# Nanobody variants against a bacterial phospholipase D

The nanobody covered a surface of bacterial phospholipase D made of strands, flanking helices and short loops, where small and nonpolar residues lay among arginines and lysines. All structures were computed, and every outcome came from comparing modelled interfaces rather than from measurement.

Target sequence: MTGFALLLVSFAGPVLSADFHPGKTTLLINREYGATLLAGLREARSSIIVSCYLFKISKFPGNMPHRIADELIRARQRGVAVTVIFEQSRDESDFLNRENRASASLLTPSGIKVRFDSLRKTSHAKVVVIDDRLVFLGSHNLTHSALSRNNEISVRIDSPEMARQIKTYLGTL

Starting nanobody: QLQLVESGGGLVQAGGSMRLSCAASRNVFDDDVGWHRQAPGKQRELVAKIFDDGTYYADSVKGRFTISRDNTKNTVYLQMNSLKVEDTAVYYCAAYDHSVLELYWGQGTQVTVSS

Predicted starting complex, target first:
């Protein structure tokens, strides 16, 4: 301990930043996210949690959300626990609800568990947690445009501690 | 919180059979429920899992082990037939609660297969 910081210092307050968690990080720019996420889903062994604002699956070949959905289904068939948490709107006619509910209906026949979050608060989280360790977090919606054309930034984090904290938060939604 | 209690382990001769039980403190119909095992010096491995209408078995136990459940008793079973010495391990019941995204474990039951 340095002799300066503590000073007996009545703690002037709590540490201003959240807990620091060691882990390895990889920046995922634009189309790097989709490719890296697909690889992570393919390698999943125990659990996958997806929290998404918009997940828009189309049937056209090469649709990136469809490829992600396929890997989720394959993981479920391998016995991986797969949970998808969708955002929803109070307005039943909202585009968000239509698209997310359609995508949910494509996932549930395979045994993937889906949940729509509380209507009391909007969730903008775009998070994937794999095997209680690997975290994908950032701006990417699960739409073809976000995964293929938009300017987006996200990060992949290899940290069991971070994954645990995020998982606890997602369990409250 | 979900509590899981295993029973039915013990000593058995190779070629024999044994049935493990996992009693849950609540209905686990909507959970993924499975059996894992850990042999001395090895990492814990998934052996069998039951979820919705689906099951999963590790290749090493396919055709010999059967997972089943009785939702009226909140109990999951592992029937183990044609046991081999390499099946010797501590067997753990595990349930994944999708609503809170948590995996719950039992305390484990020892299975020892002697030649």
């Amino acid at each position: 301990m340095t002799g300066f910081a503590l000073l007996l210092v009545s703690f002037a307050g709590p540490v201003l930043s959240a807990d620091f968690h060691p882990g390895k990080t990889t920046l995922l720019i634009n189309r790097e996210y989709g490719a890296t996420l697909l690889a992570g889903l393919r390698e999943a062994r125990s659990s996958i949690i997806v929290s998404c604002y918009l997940f828009k699956i189309s049937k056209f070949p090469g649709n990136m959300p469809h490829r992600i959905a396929d890997e989720l289904i394959r993981a479920r068939q391998r016995g991986v626990a797969v949970t998808v948490i969708f955002e929803q709107s109070r307005d039943e006619s909202d585009f968000l609800n239509r698209e997310n509910r359609a995508s949910a209906s494509l996932l549930t026949p395979s045994g993937i568990k889906v949940r729509f979050d509380s209507l009391r608060k909007t969730s903008h989280a775009k998070v994937v947690v794999i095997d209680d360790r690997l975290v994908f977090l950032g701006s990417h919606n699960l739409t073809h445009s976000a995964l293929s054309r938009n300017n987006e930034i996200s990060v992949r984090i290899d940290s069991p501690e971070m994954a645990r904290q995020i998982k606890t938060y997602l369990g409250t939604l | 919180q979900l509590q899981l209690v295993e029973s039915g382990g013990g000593l058995v001769q190779a070629g024999g059979s044994m049935r493990l039980s996992c009693a849950a403190s609540r209905n686990v119909f909507d959970d993924d429920v499975g059996w894992h095992r850990q042999a001395p010096g090895k990492q814990r491995e998934l052996v069998a899992k039951i979820f919705d209408d689906g099951t999963y078995y590790a290749d090493s136990v396919k055709g010999r082990f059967t997972i089943s459940r009785d939702n009226t008793k909140n109990t999951v079973y592992l029937q183990m037939n044609s046991l081999k010495v390499e099946d010797t391990a501590v067997y753990y019941c595990a349930a994944y609660d999708h609503s809170v995204l948590e995996l719950y474990w039992g305390q484990g039951t020892q299975v020892t297969v002697s030649s």

Residues were numbered sequentially along each chain, not by an antibody scheme. All mutations were in the nanobody, and each round was built on and compared with the running best, initially the starting design.

## 1. Leu101His

Leu101 in CDR3 lay against target Ile49, Thr83, Lys167 and Leu170, and its backbone hydrogen-bonded to Lys167. With histidine there, predicted affinity was far lower, and the starting design was kept. The variant could not be placed reliably, probably because a polar ring suited this largely nonpolar patch poorly.

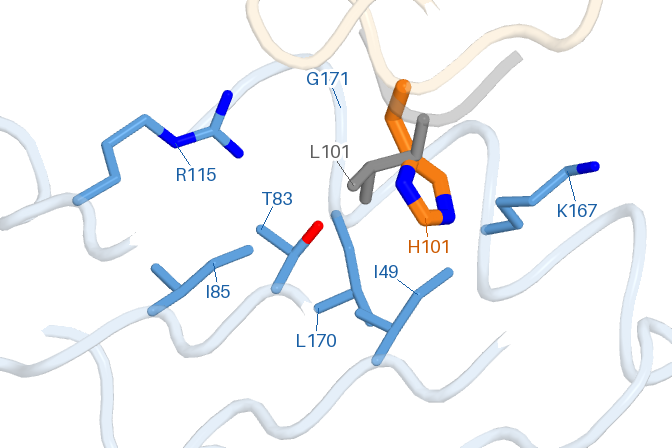
Leu101His laid onto the earlier pose, with the old side chain gray, the new one orange, and target residues including Ile49, Thr83 and Leu170 blue. These views use one predicted model apiece and draw its polar contacts as dashes; the text counts only contacts that most of the models share.

## 2. Ser99Ile

Ser99 in CDR3 made a backbone hydrogen bond to target Arg115. The isoleucine variant was expected to be a stronger binder and became the running best. The same bond persisted, so this contact did not explain the gain. A β-branched residue may have favored an extended backbone suited to the bond.

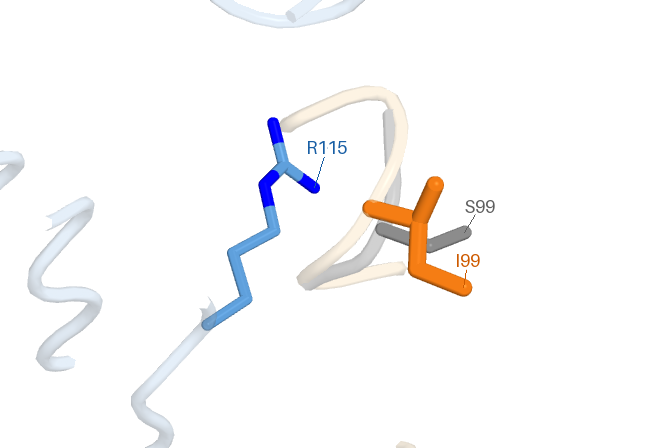
Ser99Ile beside target Arg115.

## 3. Asp52Thr + Leu101Asp

Asp52 in CDR2 formed a salt bridge with target Lys113, while Leu101 occupied the nonpolar patch. Predicted affinity fell sharply, and both mutations were dropped. No dependable binding geometry emerged. Burying a charge at position 101 was a plausible cause, although the two effects were not separated.

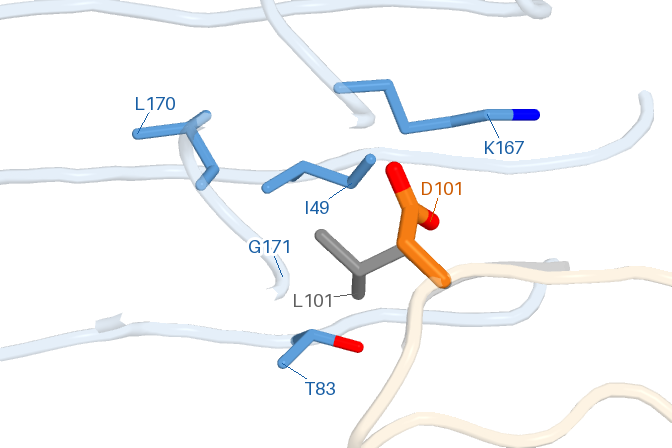
Leu101Asp laid onto the earlier pose, near target Ile49, Lys167 and Leu170.

## 4. Tyr56Asn

Tyr56 in CDR2 rested on target Arg78 and Gly79. Asparagine was expected to give a weaker binder and was not kept. It hydrogen-bonded to the backbone of target Arg78, which apparently did not make up for the ring's broad surface. Among other shifts, nanobody Tyr96 left target Ser47, and nanobody His98 lost its backbone bond to target Arg115.

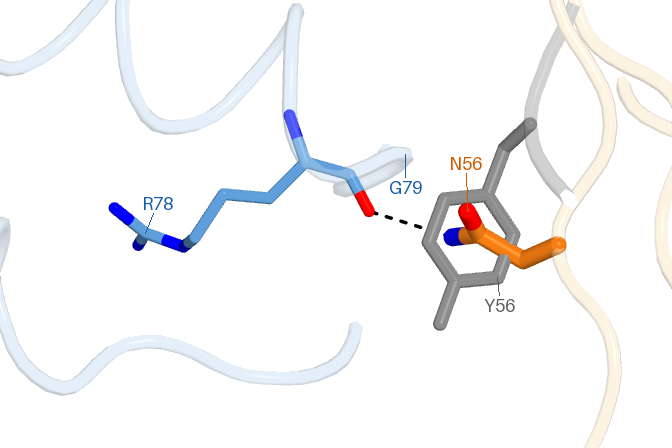
Tyr56Asn beside target Arg78 and Gly79.

## 5. Asp52Phe + Ile99Val

Asp52 paired with target Lys113, and the Ile99 backbone bonded to target Arg115. Predicted affinity was about the same, so the running best stood. Val99 kept the backbone bond, while Phe52 gave up the salt bridge and settled against target Pro109, Ser110 and Gly111. Nanobody Tyr56 lost contact with target Arg78 and Gly79, so gains and losses may have cancelled.

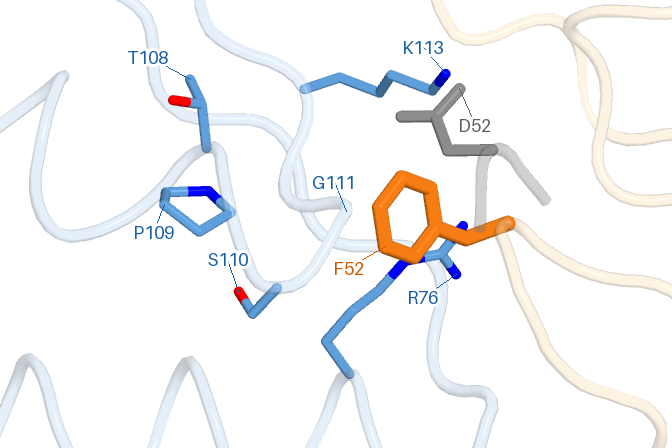
Asp52Phe near target Pro109, Ser110, Gly111 and Lys113.

## 6. Leu103Arg

Leu103 in CDR3 had no lasting contact with the target. Predicted affinity was higher with arginine, and the mutation was carried forward. Arg103 hydrogen-bonded to both the side chain and the backbone of target Ser46. A long, polar residue probably suited this loop better than leucine did.

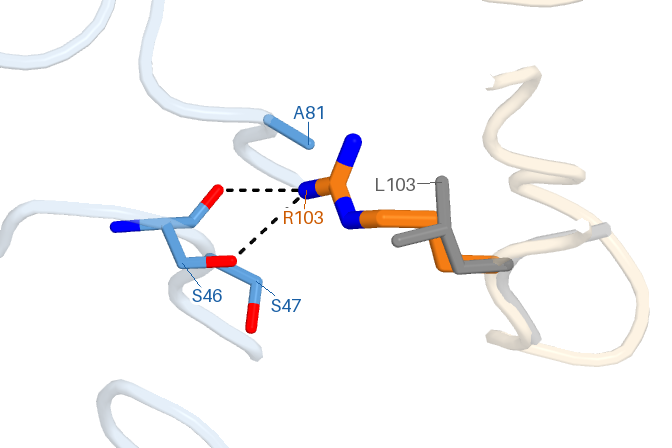
Leu103Arg near target Ser46, Ser47 and Ala81.

## 7. His98Leu

His98 in CDR3 sat against target Ala81 and Lys113, hydrogen-bonded to target Thr83, and bonded through its backbone to target Arg115. The variant was expected to be a far weaker binder and was set aside. Its placement on the target was uncertain, which suggested that leucine could not stand in for a flat ring with a polar group.

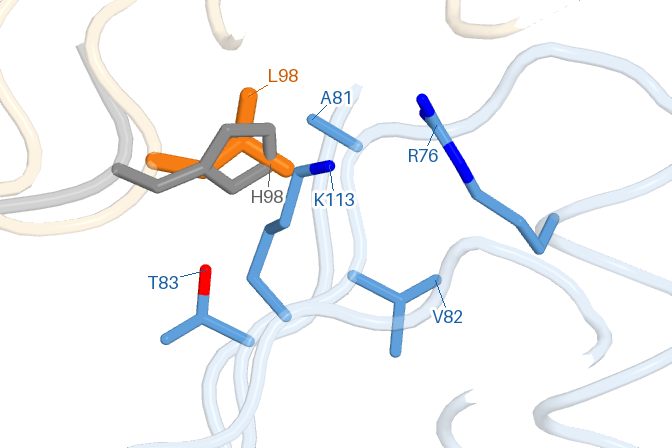
His98Leu among target Ala81, Thr83 and Lys113.

## 8. Asp32Ser + Phe51Ile

Both original residues engaged target Arg76, Asp32 in CDR1 by a salt bridge and Phe51 in CDR2 by packing. Together the mutations left predicted affinity much lower, and neither was retained. Ser32 made no stable contact, whereas Ile51 touched target Arg76 and Gly79. Nanobody Asp52 gained a bridge to target Arg76, but CDR3 lost contacts with target Ser47, Ala81 and Thr83. Removing the charge, the ring or both may have shifted the wider interface.

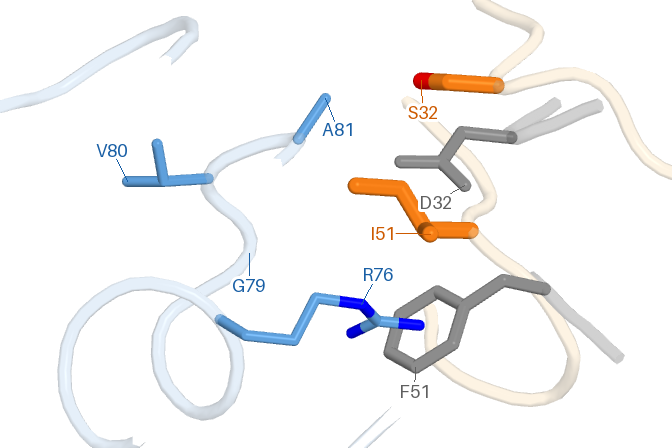
Asp32Ser + Phe51Ile near target Arg76 and Gly79.

## 9. Leu101Trp

In the running best, Leu101 nestled among target Ile49, Thr83, Lys167, Leu170 and Gly171. Tryptophan lowered predicted affinity and was not adopted. It additionally reached target Ile85 and Arg115 and hydrogen-bonded to Thr83. However, nanobody His98 lost its own bond to that threonine, and nanobody Glu102 lost its salt bridge to target Lys167. The bulky ring seemed to gain contacts at its neighbors' expense.

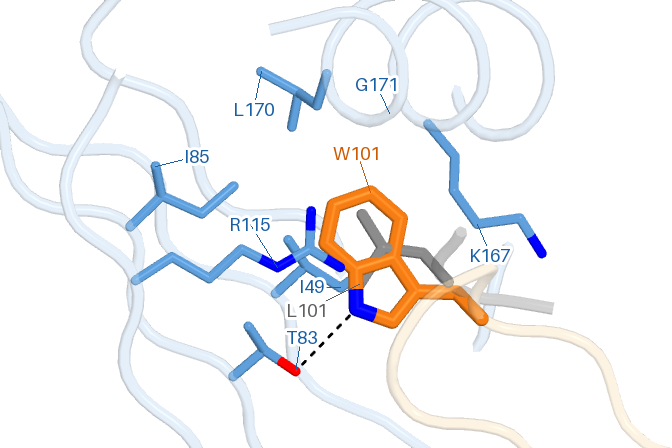
Leu101Trp among target Ile49, Thr83, Ile85, Arg115 and Lys167.

## 10. Asp30Glu

Asp30 in CDR1 only grazed target Lys113. Glutamate left predicted affinity essentially unchanged, and aspartate stayed. The longer side chain formed a salt bridge with that lysine, but the cost of ordering it and displacing water may have offset the benefit.

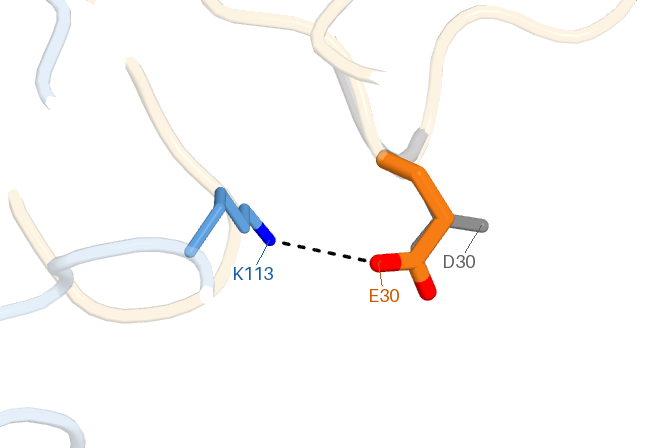
Asp30Glu beside target Lys113.

## 11. His98Tyr

The His98 ring contacted target Ala81 and Lys113 and hydrogen-bonded to target Thr83. The tyrosine variant was expected to bind about as well and did not replace the running best. Tyr98 preserved the packing and the backbone bond to target Arg115, but hydrogen-bonded to target Arg76 instead of Thr83. Taken with His98Leu, this suggested that a polar aromatic side chain mattered more than its particular bonding partner.

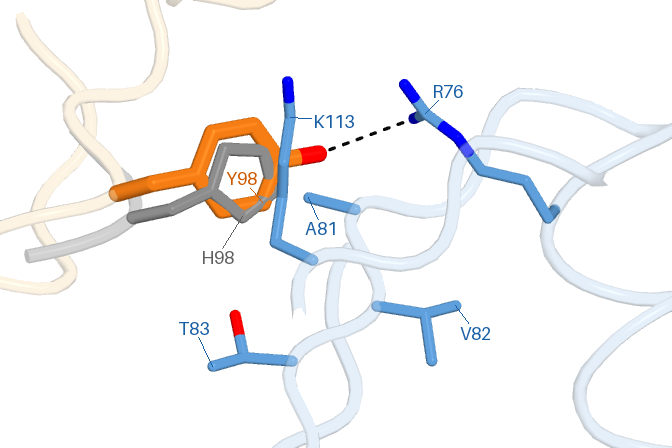
His98Tyr among target Arg76, Ala81, Thr83 and Lys113.

## 12. Lys49Gly + Glu102Leu

Lys49 in CDR2 lay against target Gly79 and hydrogen-bonded to its backbone, while Glu102 in CDR3 formed a salt bridge with target Lys167. A weaker binder was expected from this pair, which was discarded. Gly49 had no persistent contact, Leu102 merely brushed target Lys167, and nanobody Leu101 no longer packed against that lysine. Either lost polar interaction could have contributed.

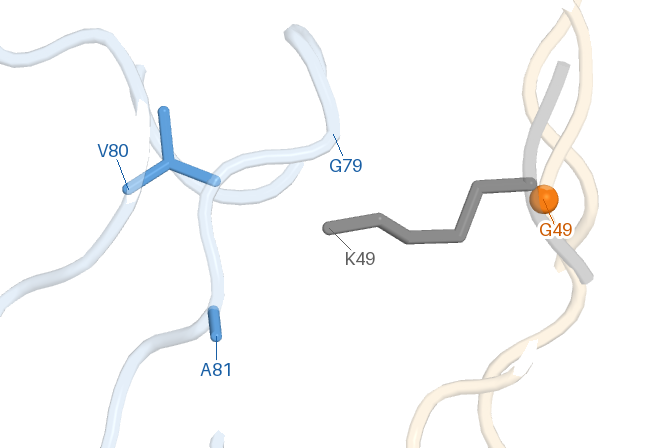
Lys49Gly near target Gly79, Val80 and Ala81.

## 13. Arg103Lys

Arg103 held target Ser46 through hydrogen bonds. Predicted affinity was similar with lysine, so arginine remained. Lys103 scarcely reached the serine, implying that the earlier gain owed less to those bonds than to having a polar, positively charged residue in place of leucine.

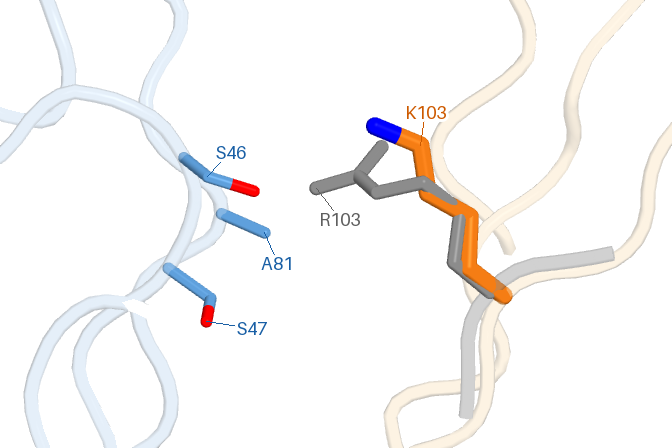
Arg103Lys near target Ser46 and Ser47.

## 14. Asp52Glu + Asp53Gly

In CDR2, Asp52 formed a salt bridge with target Lys113, and Asp53 hydrogen-bonded to the backbone of target Gly111. This variant was expected to be a far stronger binder and became the running best. Glu52 kept the bridge, while Gly53 lightly touched target Pro109, Ser110 and Gly111. Nanobody Asp30 gained a bridge to target Lys113, and nanobody Phe51 packed against target Gly111. A longer acid beside a small, flexible residue may have let the loop seat better, but neither mutation was tested alone.

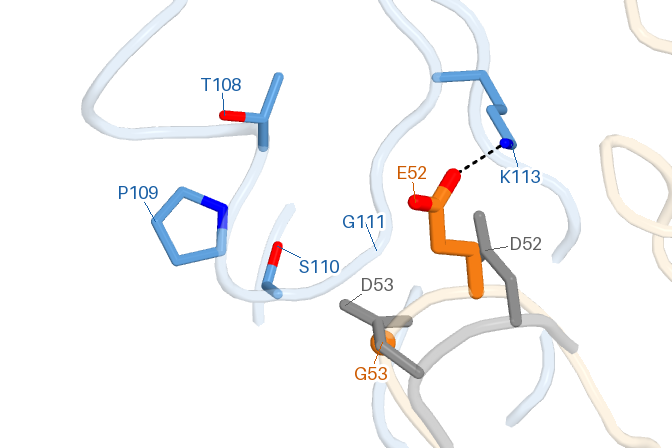
Asp52Glu + Asp53Gly near target Pro109, Ser110, Gly111 and Lys113.

## 15. Leu101Arg

Leu101 still filled the patch around target Ile49 and Leu170. Predicted affinity was far lower with arginine, and leucine was retained. The model found no convincing arrangement for the complex, probably because a long, positive side chain fitted poorly into a nonpolar site bordered by target Arg115 and Lys167.

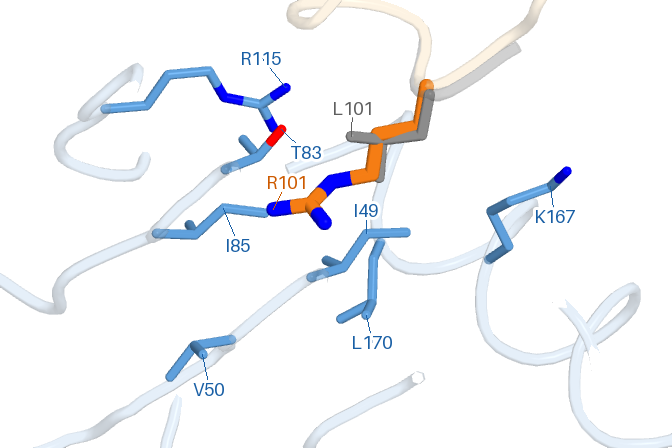
Leu101Arg laid onto the earlier pose, among target Ile49, Arg115, Lys167 and Leu170.

## Final design and the target's preferences

The best design overall carried Asp52Glu + Asp53Gly + Ser99Ile + Leu103Arg. Its interface was modelled with confidence, and its predicted affinity was far higher than that of the starting nanobody.

Final nanobody: QLQLVESGGGLVQAGGSMRLSCAASRNVFDDDVGWHRQAPGKQRELVAKIFEGGTYYADSVKGRFTISRDNTKNTVYLQMNSLKVEDTAVYYCAAYDHIVLERYWGQGTQVTVSS

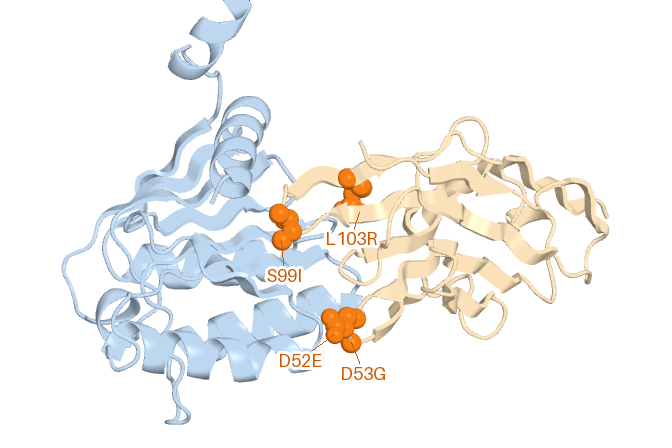
The final complex, with the target pale blue, the nanobody pale orange and the side chains that differ from the start as orange spheres.

In CDR3, the predictions favored a medium-sized nonpolar residue, leucine, at position 101 against target Ile49 and Leu170, and a polar aromatic, histidine or tyrosine, at 98. They also favored β-branched isoleucine at 99 and arginine or lysine at 103.

In CDR1 and CDR2, they favored acids facing target Arg76 and Lys113, tyrosine at 56 over target Arg78 and Gly79, and glutamate at 52 together with glycine at 53. They also supported keeping nanobody Asp32 with Phe51, and Lys49 with Glu102, although these were only changed in pairs.

The predictions disfavored polar, charged or oversized residues at 101 and loss of the ring at 56 or 98. An added hydrogen bond or salt bridge did not reliably raise predicted affinity, especially when existing contacts were lost in exchange.